Designing a minibinder for DNA polymerase III subunit chi

The target is the chi subunit of DNA polymerase III, the bacterial replication enzyme, from Malikia.

Target sequence: MSLQPEVAFHFNVPDPLRYLLRLLRKVRQAGMSALVCVPPDLAHELDQALWTFAPEDFMAHARWDADDAVRAHSPILIADQAVAWPGAEVLVNVLPLPELPPAYAGYRKVVEIVGLDQPGRDAARLRWRAYTAQGHGIKRHDAAAAA

Starting binder, 94 residues: QDKKLAKRFKRGMRSLERSVLSAVRKESGSGSSGGESAEQIAKYFLADFEKFLKNQILKQGFSPKEQEKLLKKYMKKAKTNLAAFVKRLAKKLQ

Structure prediction before any mutation:
Amino acid sequence: MSLQPEVAFHFNVPDPLRYLLRLLRKVRQAGMSALVCVPPDLAHELDQALWTFAPEDFMAHARWDADDAVRAHSPILIADQAVAWPGAEVLVNVLPLPELPPAYAGYRKVVEIVGLDQPGRDAARLRWRAYTAQGHGIKRHDAAAAA
Amino acid sequence: QDKKLAKRFKRGMRSLERSVLSAVRKESGSGSSGGESAEQIAKYFLADFEKFLKNQILKQGFSPKEQEKLLKKYMKKAKTNLAAFVKRLAKKLQ
């Protein structure tokens, strides 16, 4: 059995931006790098917010369309489309697509973030089924229970 | 007094150094003889650090003139501290 990523679903997330900020801080505190795939409007907001969210922690990051050298050294990459980055340890997915993220099996961890909107939930259900069909055990986290 | 900004700089500086160290270790592990030096890698992170400082200073409510002065002051400190850090890394890699 080859290495497989840990797959986790975070459900009922009412504020994806704030949730992502908290999650990414934890990822960086653990010394891990991340690729974050999110819709375009959220990508812009996340990019801006990372500079000030944890004012005592420098959270180096870049957009996926940054110069190659910047992208290669950035510990957090933000993409507004489904892309793969084999240098990242953690994939964080918020894109409401029915297909599994490209090359997802190459990450150490895959974190699926599911908001409250029905289209996002429907797409996530399809991804859940696809992960299960690939033989993954899926960890569940209910964001509403953490309120 | 800018005690809050100084605290944020100090913690941010530690985060900057850890980021550079992590990236240098990754570059060394690649086995490429043509890879980027610790100094080149530090340059990329220092540019990002300037964005961090600008945003921290802006949040503090300083006048535009004070913001410019503080940014220059802290960037000078960051460059000096990072250069010393990189020099220590270069010695260890010899």

The site centres on a target loop carrying P55, E56, D57, F58 and A60. Nearby are the helical residues W51 and T52, a second helical patch with A69, V70 and H73, and the loop residue P75. The binder meets this surface mainly with its first two helices. All structures and binding effects here are model predictions, and experiments might show otherwise.

Each mutant is compared with the parent, the best design so far. Edited positions always belong to the binder.

Does the binder attach better after F52→I/Q56→M? Prediction: no, it attaches far less well. In the parent's second helix, F52 lies against the target's W51, P55, D57 and F58, while Q56 hydrogen bonds to the target's W51 backbone. The mutant has no reliable placement. It gives up both an aromatic ring and a polar amide, and either loss could matter.

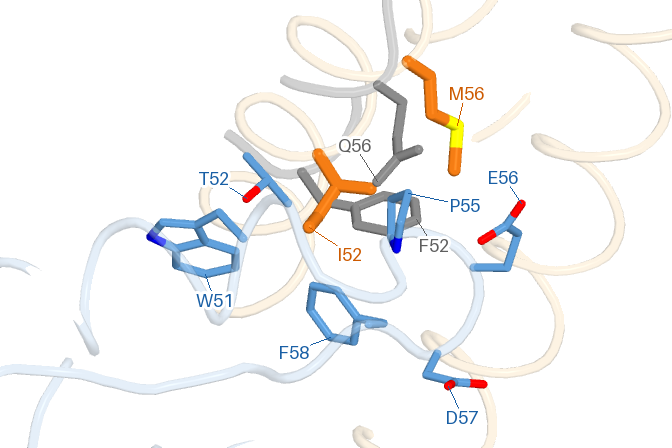
F52→I/Q56→M near the target's W51, P55 and F58, with old side chains gray, new ones orange and target residues blue. The close-ups each come from a single predicted structure, whose polar contacts are dashed; the text follows the consensus of the predictions, so the two can differ.

How does Q1→S/F52→Y affect affinity? Prediction: affinity increases. Position 1 makes no lasting contact before or after. Tyrosine keeps the ring against the target's W51, P55 and F58 and adds a hydrogen bond to the P55 backbone, which makes it the likelier source of the gain. This mutant becomes the parent.

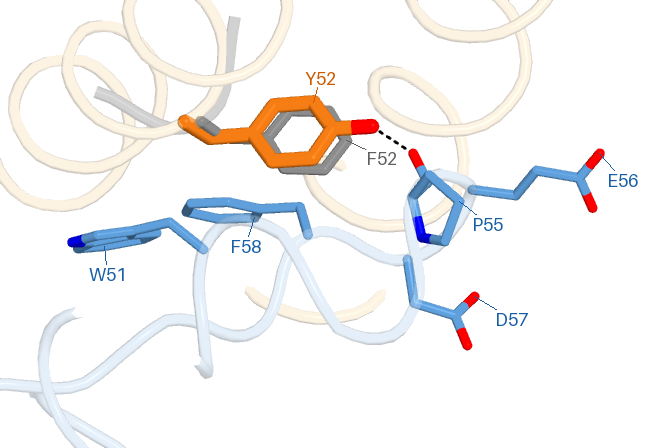
F52→Y beside the target's W51, P55 and F58.

Is binding lost with Y44→S/Y52→H? Prediction: yes, it declines sharply. The parent's Y44, also in the second helix, rests on the target's A69 and H73. Serine offers little surface there, and histidine is smaller and more polar than Y52. The model cannot place this mutant with confidence, and the two effects cannot be separated.

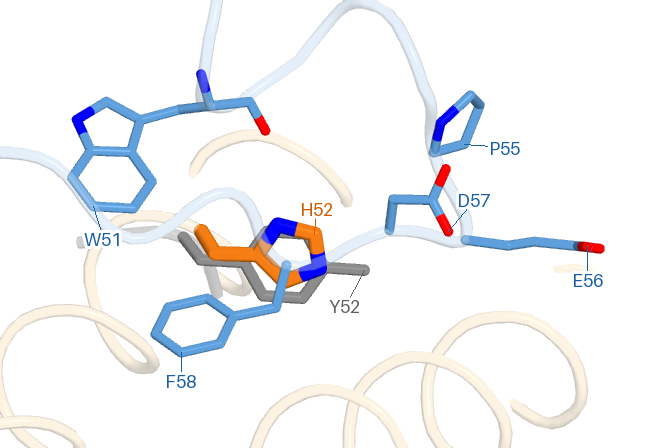
Y52→H beside the target's W51, P55 and F58.

Would S15→H/Y52→L hurt the binder's grip? Prediction: yes, it would weaken greatly. S15, in the first helix, touches the target's D57 and F58 and hydrogen bonds to the F58 backbone. Histidine may crowd that spot, while leucine at 52 has neither ring nor hydroxyl. No dependable pose emerges, so the parent stays.

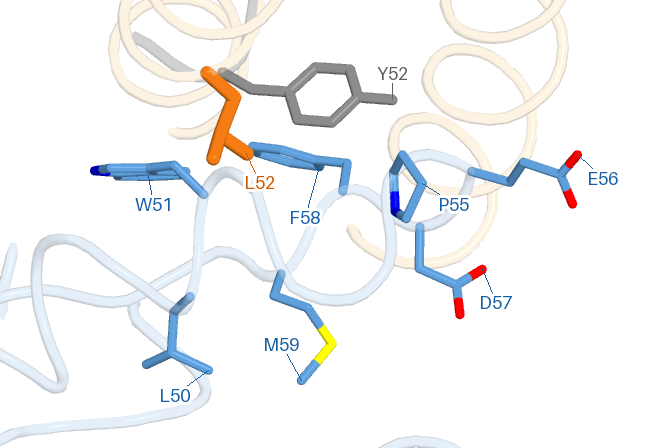
Y52→L near the target's W51, P55 and F58, with the mutant overlaid on the parent's pose.

Would S19→T/E36→T tighten or loosen the grip? Prediction: neither, most likely. S19 in the first helix only grazes the target's R28 and F58, whereas threonine settles against F58. In a binder loop, T36 still touches the target's H73 but loses the hydrogen bond E36 made to it. A gain and a loss may cancel, and neither edit is kept.

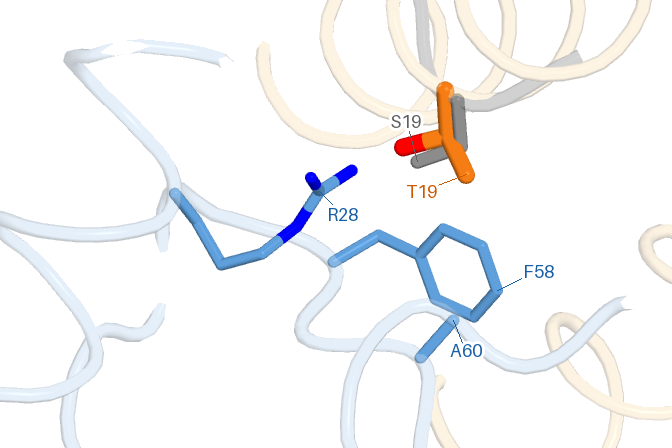
S19→T near the target's R28, F58 and A60.

Does Y44→W/F45→M help the binder attach? Prediction: no, it attaches much less well. In the parent, F45 reaches from the second helix to the target's F58, A60, H73 and P75, linking the central loop to the patch beside Y44. Enlarging one ring and removing its neighbour may spoil this fit, though the mutant's placement is too uncertain to show how.

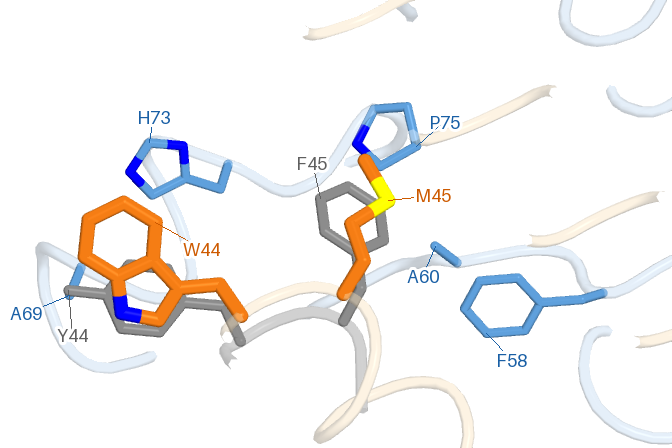
F45→M and Y44→W near the target's F58, A60, A69, H73 and P75.

What does Y52→R do to affinity? Prediction: affinity falls steeply. This lone edit leaves no credible pose, so position 52 matters in its own right. A flexible, charged arginine probably cannot replace a ring among the target's largely nonpolar W51, P55 and F58, even with acidic residues nearby.

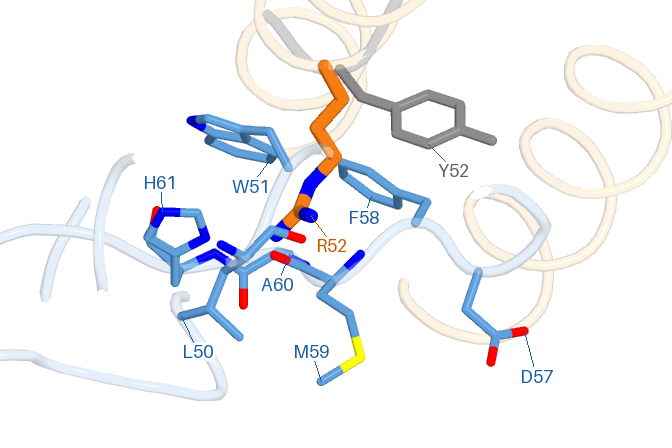
Y52→R near the target's W51, D57 and F58, with the mutant overlaid on the parent's pose.

Is binding lost with F45→M alone? Prediction: yes, it declines. Methionine only brushes the target's F58, A60, H73 and P75, all of which phenylalanine pressed against. A hydrophobic side chain is apparently not enough without the broad ring. The drop is smaller than with Y44→W/F45→M, suggesting that tryptophan added to the cost there.

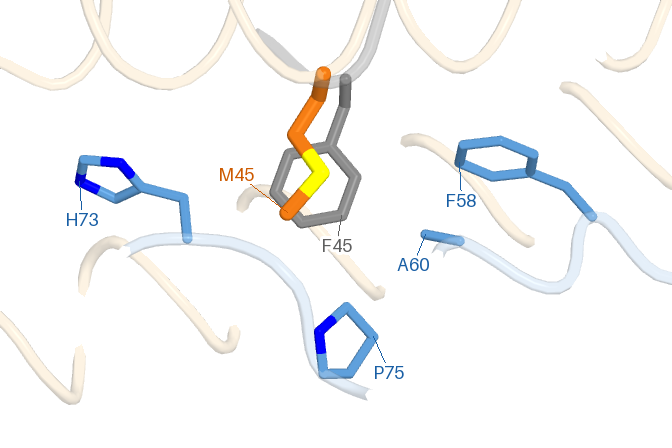
F45→M among the target's F58, A60, H73 and P75.

Would Y44→F/Y52→F hurt the grip? Prediction: yes, it would weaken it severely. Both rings remain, yet the model finds no convincing pose. Removing the hydroxyl at 52 forfeits the bond to the target's P55 backbone, but the starting design docked with F52. Y44 has shown only packing against the target's A69 and H73, so the contacts do not explain so large a drop.

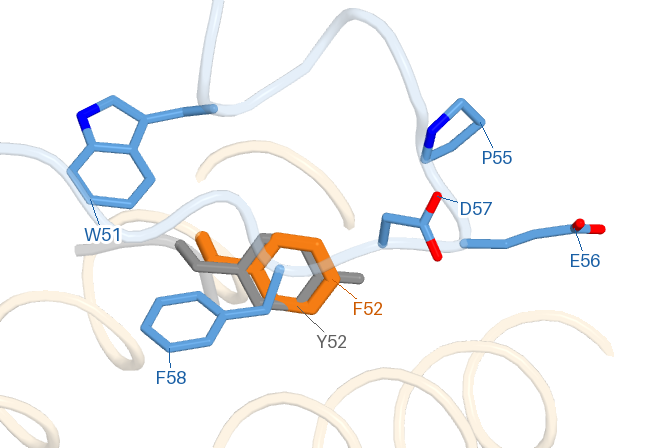
Y52→F beside the target's W51, P55 and F58.

Would F45→L/A84→K tighten or loosen the grip? Prediction: it would loosen it. Leucine makes only glancing contact with the target's F58, A60 and H73 and no longer reaches P75. Position 84, in the third helix, has no stable target contact either way. The resemblance to F45→M points to the missing ring as the likely cause.

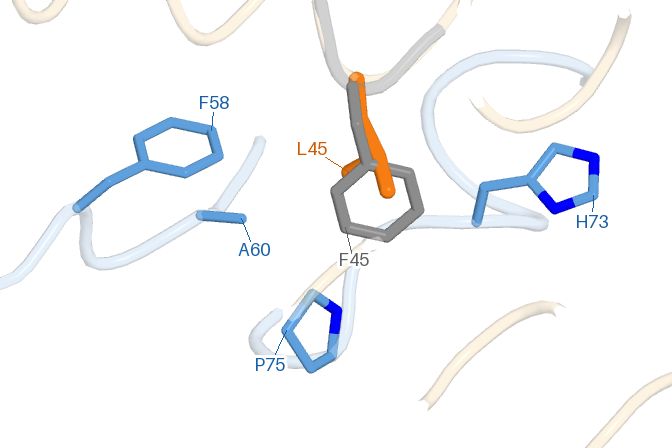
F45→L among the target's F58, A60, H73 and P75.

Does the binder attach better with S15→L/K59→R? Prediction: no, far less well. Leucine cannot make serine's hydrogen bond to the target's F58 backbone, and arginine replaces a second-helix lysine that leans on the target's T52. The pose becomes unreliable. Both bulky replacements for S15 have accompanied large drops, hinting at tight space, although neither was made alone.

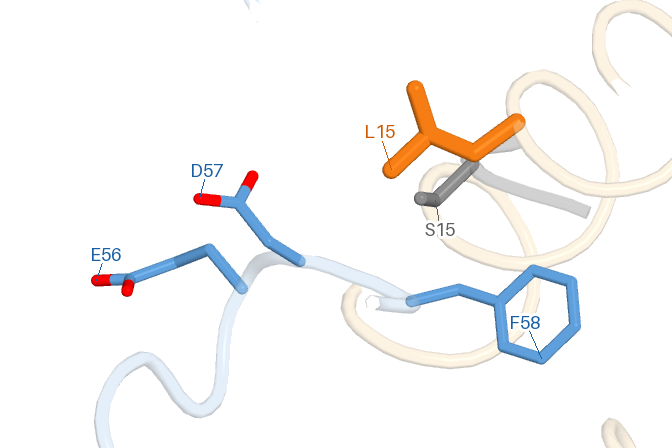
S15→L near the target's E56, D57 and F58.

How does affinity respond to D48→L/Q56→N? Prediction: affinity increases. D48, in the second helix, holds a charge against the target's W51 and F58, and leucine meets the same rings with a nonpolar side chain that should suit them better. The shorter N56 keeps the hydrogen bond to the target's W51 backbone and rests on T52 instead of P55. Either edit may contribute, and both pass into the new parent.

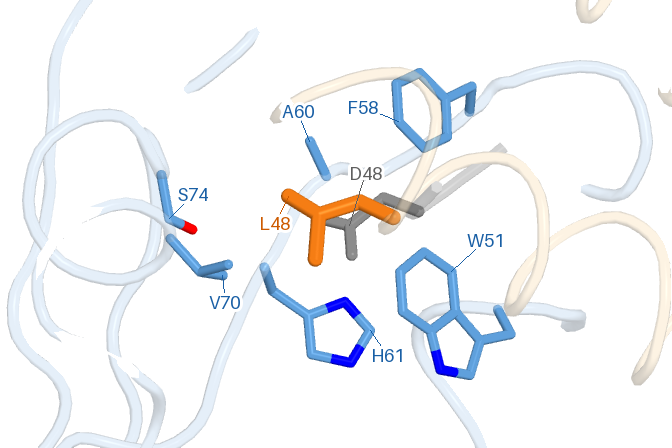
D48→L near the target's W51, F58 and V70.

Is binding lost with L16→Q/K26→Q? Prediction: yes, it declines markedly. Both positions lie in the first helix, and 26 has no consistent target contact before or after. Q16 still touches the target's F58, as L16 did, but the pose shifts and the binder's F45 loses the target's P75. A polar amide may be a poor support for this hydrophobic cluster.

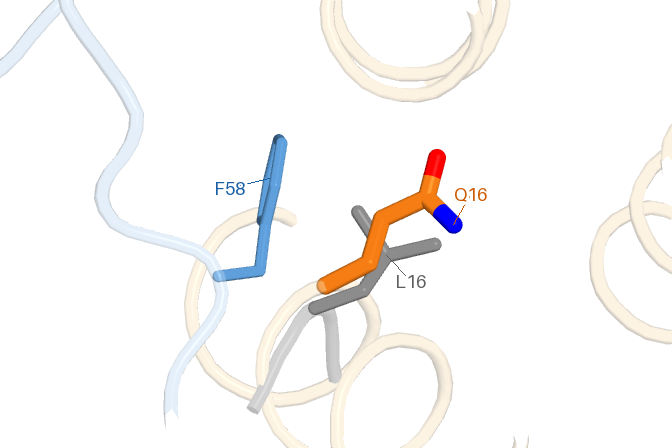
L16→Q beside the target's F58.

Would S33→K hurt the grip? Prediction: no, binding should hold steady. This binder loop position makes no lasting target contact as serine or lysine, so the added charge has no evident partner. The parent is unchanged.

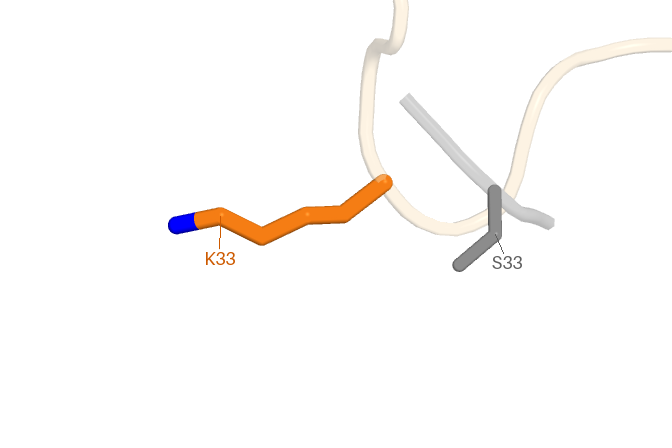
S33→K, with the parent overlaid on the mutant's pose and no target residue near enough to draw.

Would S19→W/Y44→L tighten or loosen the grip? Prediction: probably neither. Tryptophan spreads over the target's R28, F58, A60 and P75 and hydrogen bonds to the F58 backbone, far exceeding serine's light touch. Leucine at 44 keeps the target's A69 but loses H73. The changes may offset each other, and the mutant is not carried forward.

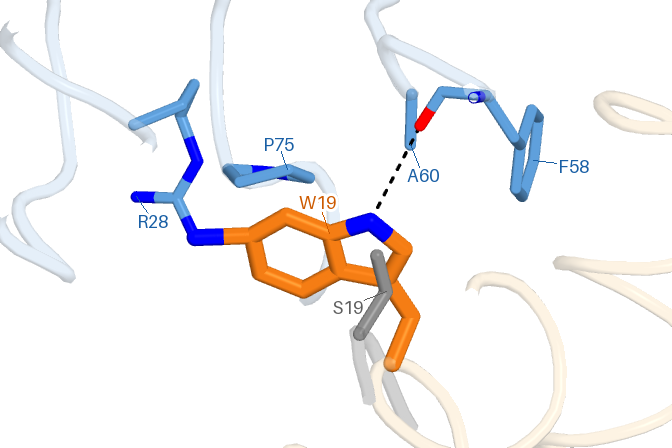
S19→W near the target's R28, F58, A60 and P75.

Does the binder attach better after R11→K/S19→T? Prediction: yes, it attaches better. In the first helix, K11 forms a salt bridge with the target's E56, which the parent's R11 only lies against. T19 again meets the target's F58, plausibly through its extra methyl group. The binder's Y44 also gains packing on the target's V70 and hydrogen bonds to the V70 and S74 backbones. The credit cannot be divided, and this mutant becomes the parent.

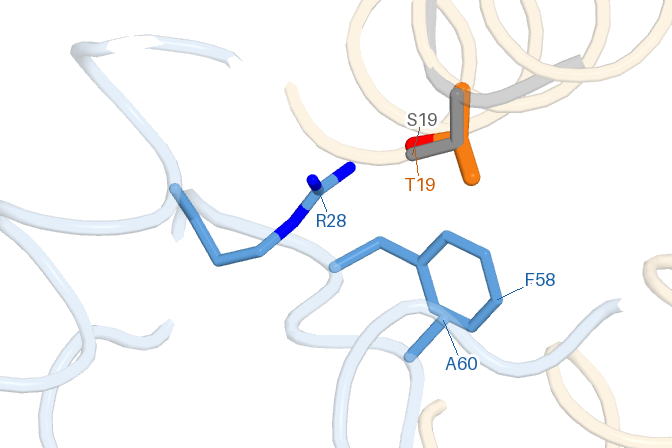
S19→T near the target's R28, F58 and A60.

What is the effect of Y44→V on affinity? Prediction: affinity increases. Valine gives up tyrosine's backbone hydrogen bonds and sits against the target's A69, V70 and H73, while the binder's L48 now reaches V70 too. A compact nonpolar side chain may let the second helix nestle closer here. The edit joins the parent.

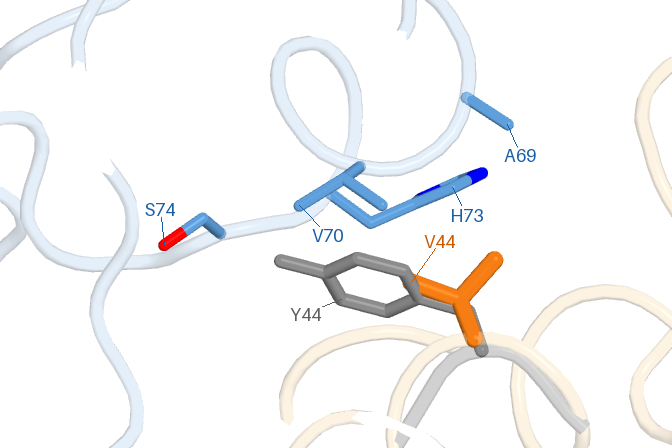
Y44→V near the target's A69, V70, H73 and S74.

Is binding lost with V44→W/Y52→M? Prediction: yes, it declines. Tryptophan touches the target's V70, H73 and S74 but leaves A69, and the binder's L48 loses V70. Methionine retains the target's W51, P55 and F58, without the D57 contact or the P55 hydrogen bond. The first helix rearranges too: R8 takes over K11's salt bridge to the target's E56, and S15 switches its backbone bond from the target's F58 to E56. Either edit could be responsible.

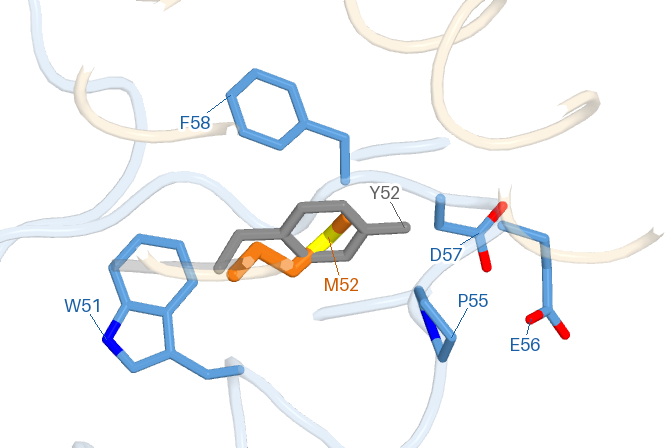
Y52→M beside the target's W51, P55, D57 and F58.

The best design overall carries Q1→S/R11→K/S19→T/Y44→V/D48→L/F52→Y/Q56→N. It is predicted to bind far better than the starting design, with a confidently modelled interface.

Final sequence: SDKKLAKRFKKGMRSLERTVLSAVRKESGSGSSGGESAEQIAKVFLALFEKYLKNNILKQGFSPKEQEKLLKKYMKKAKTNLAAFVKRLAKKLQ

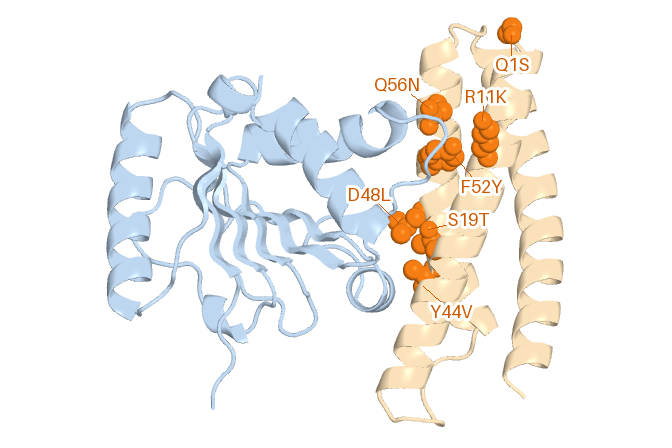
The final complex, with the target pale blue, the binder pale orange and side chains that differ from the start shown as orange spheres.

For this target, the predictions favor a hydrophobic cluster around its F58 and W51, built from the binder's L16, F45, L48, F49 and Y52, with T19 at the edge. Position 45 does best with phenylalanine's broad ring, and 52 with tyrosine, which also bonds to the target's P55 backbone. At 44, compact valine suits the target's A69, V70 and H73. Around this core, the favored design has a small S15 and an amide at N56 bonding to the target's backbone, K11 pairing with the target's E56, and E36 bonding to its H73.

The predictions argue most directly against arginine at 52 and methionine at 45. Less certainly, since these edits came in pairs, they discourage other replacements for Y52, leucine at 45, bulk at 15, a polar residue at 16, and serine, phenylalanine or tryptophan at 44.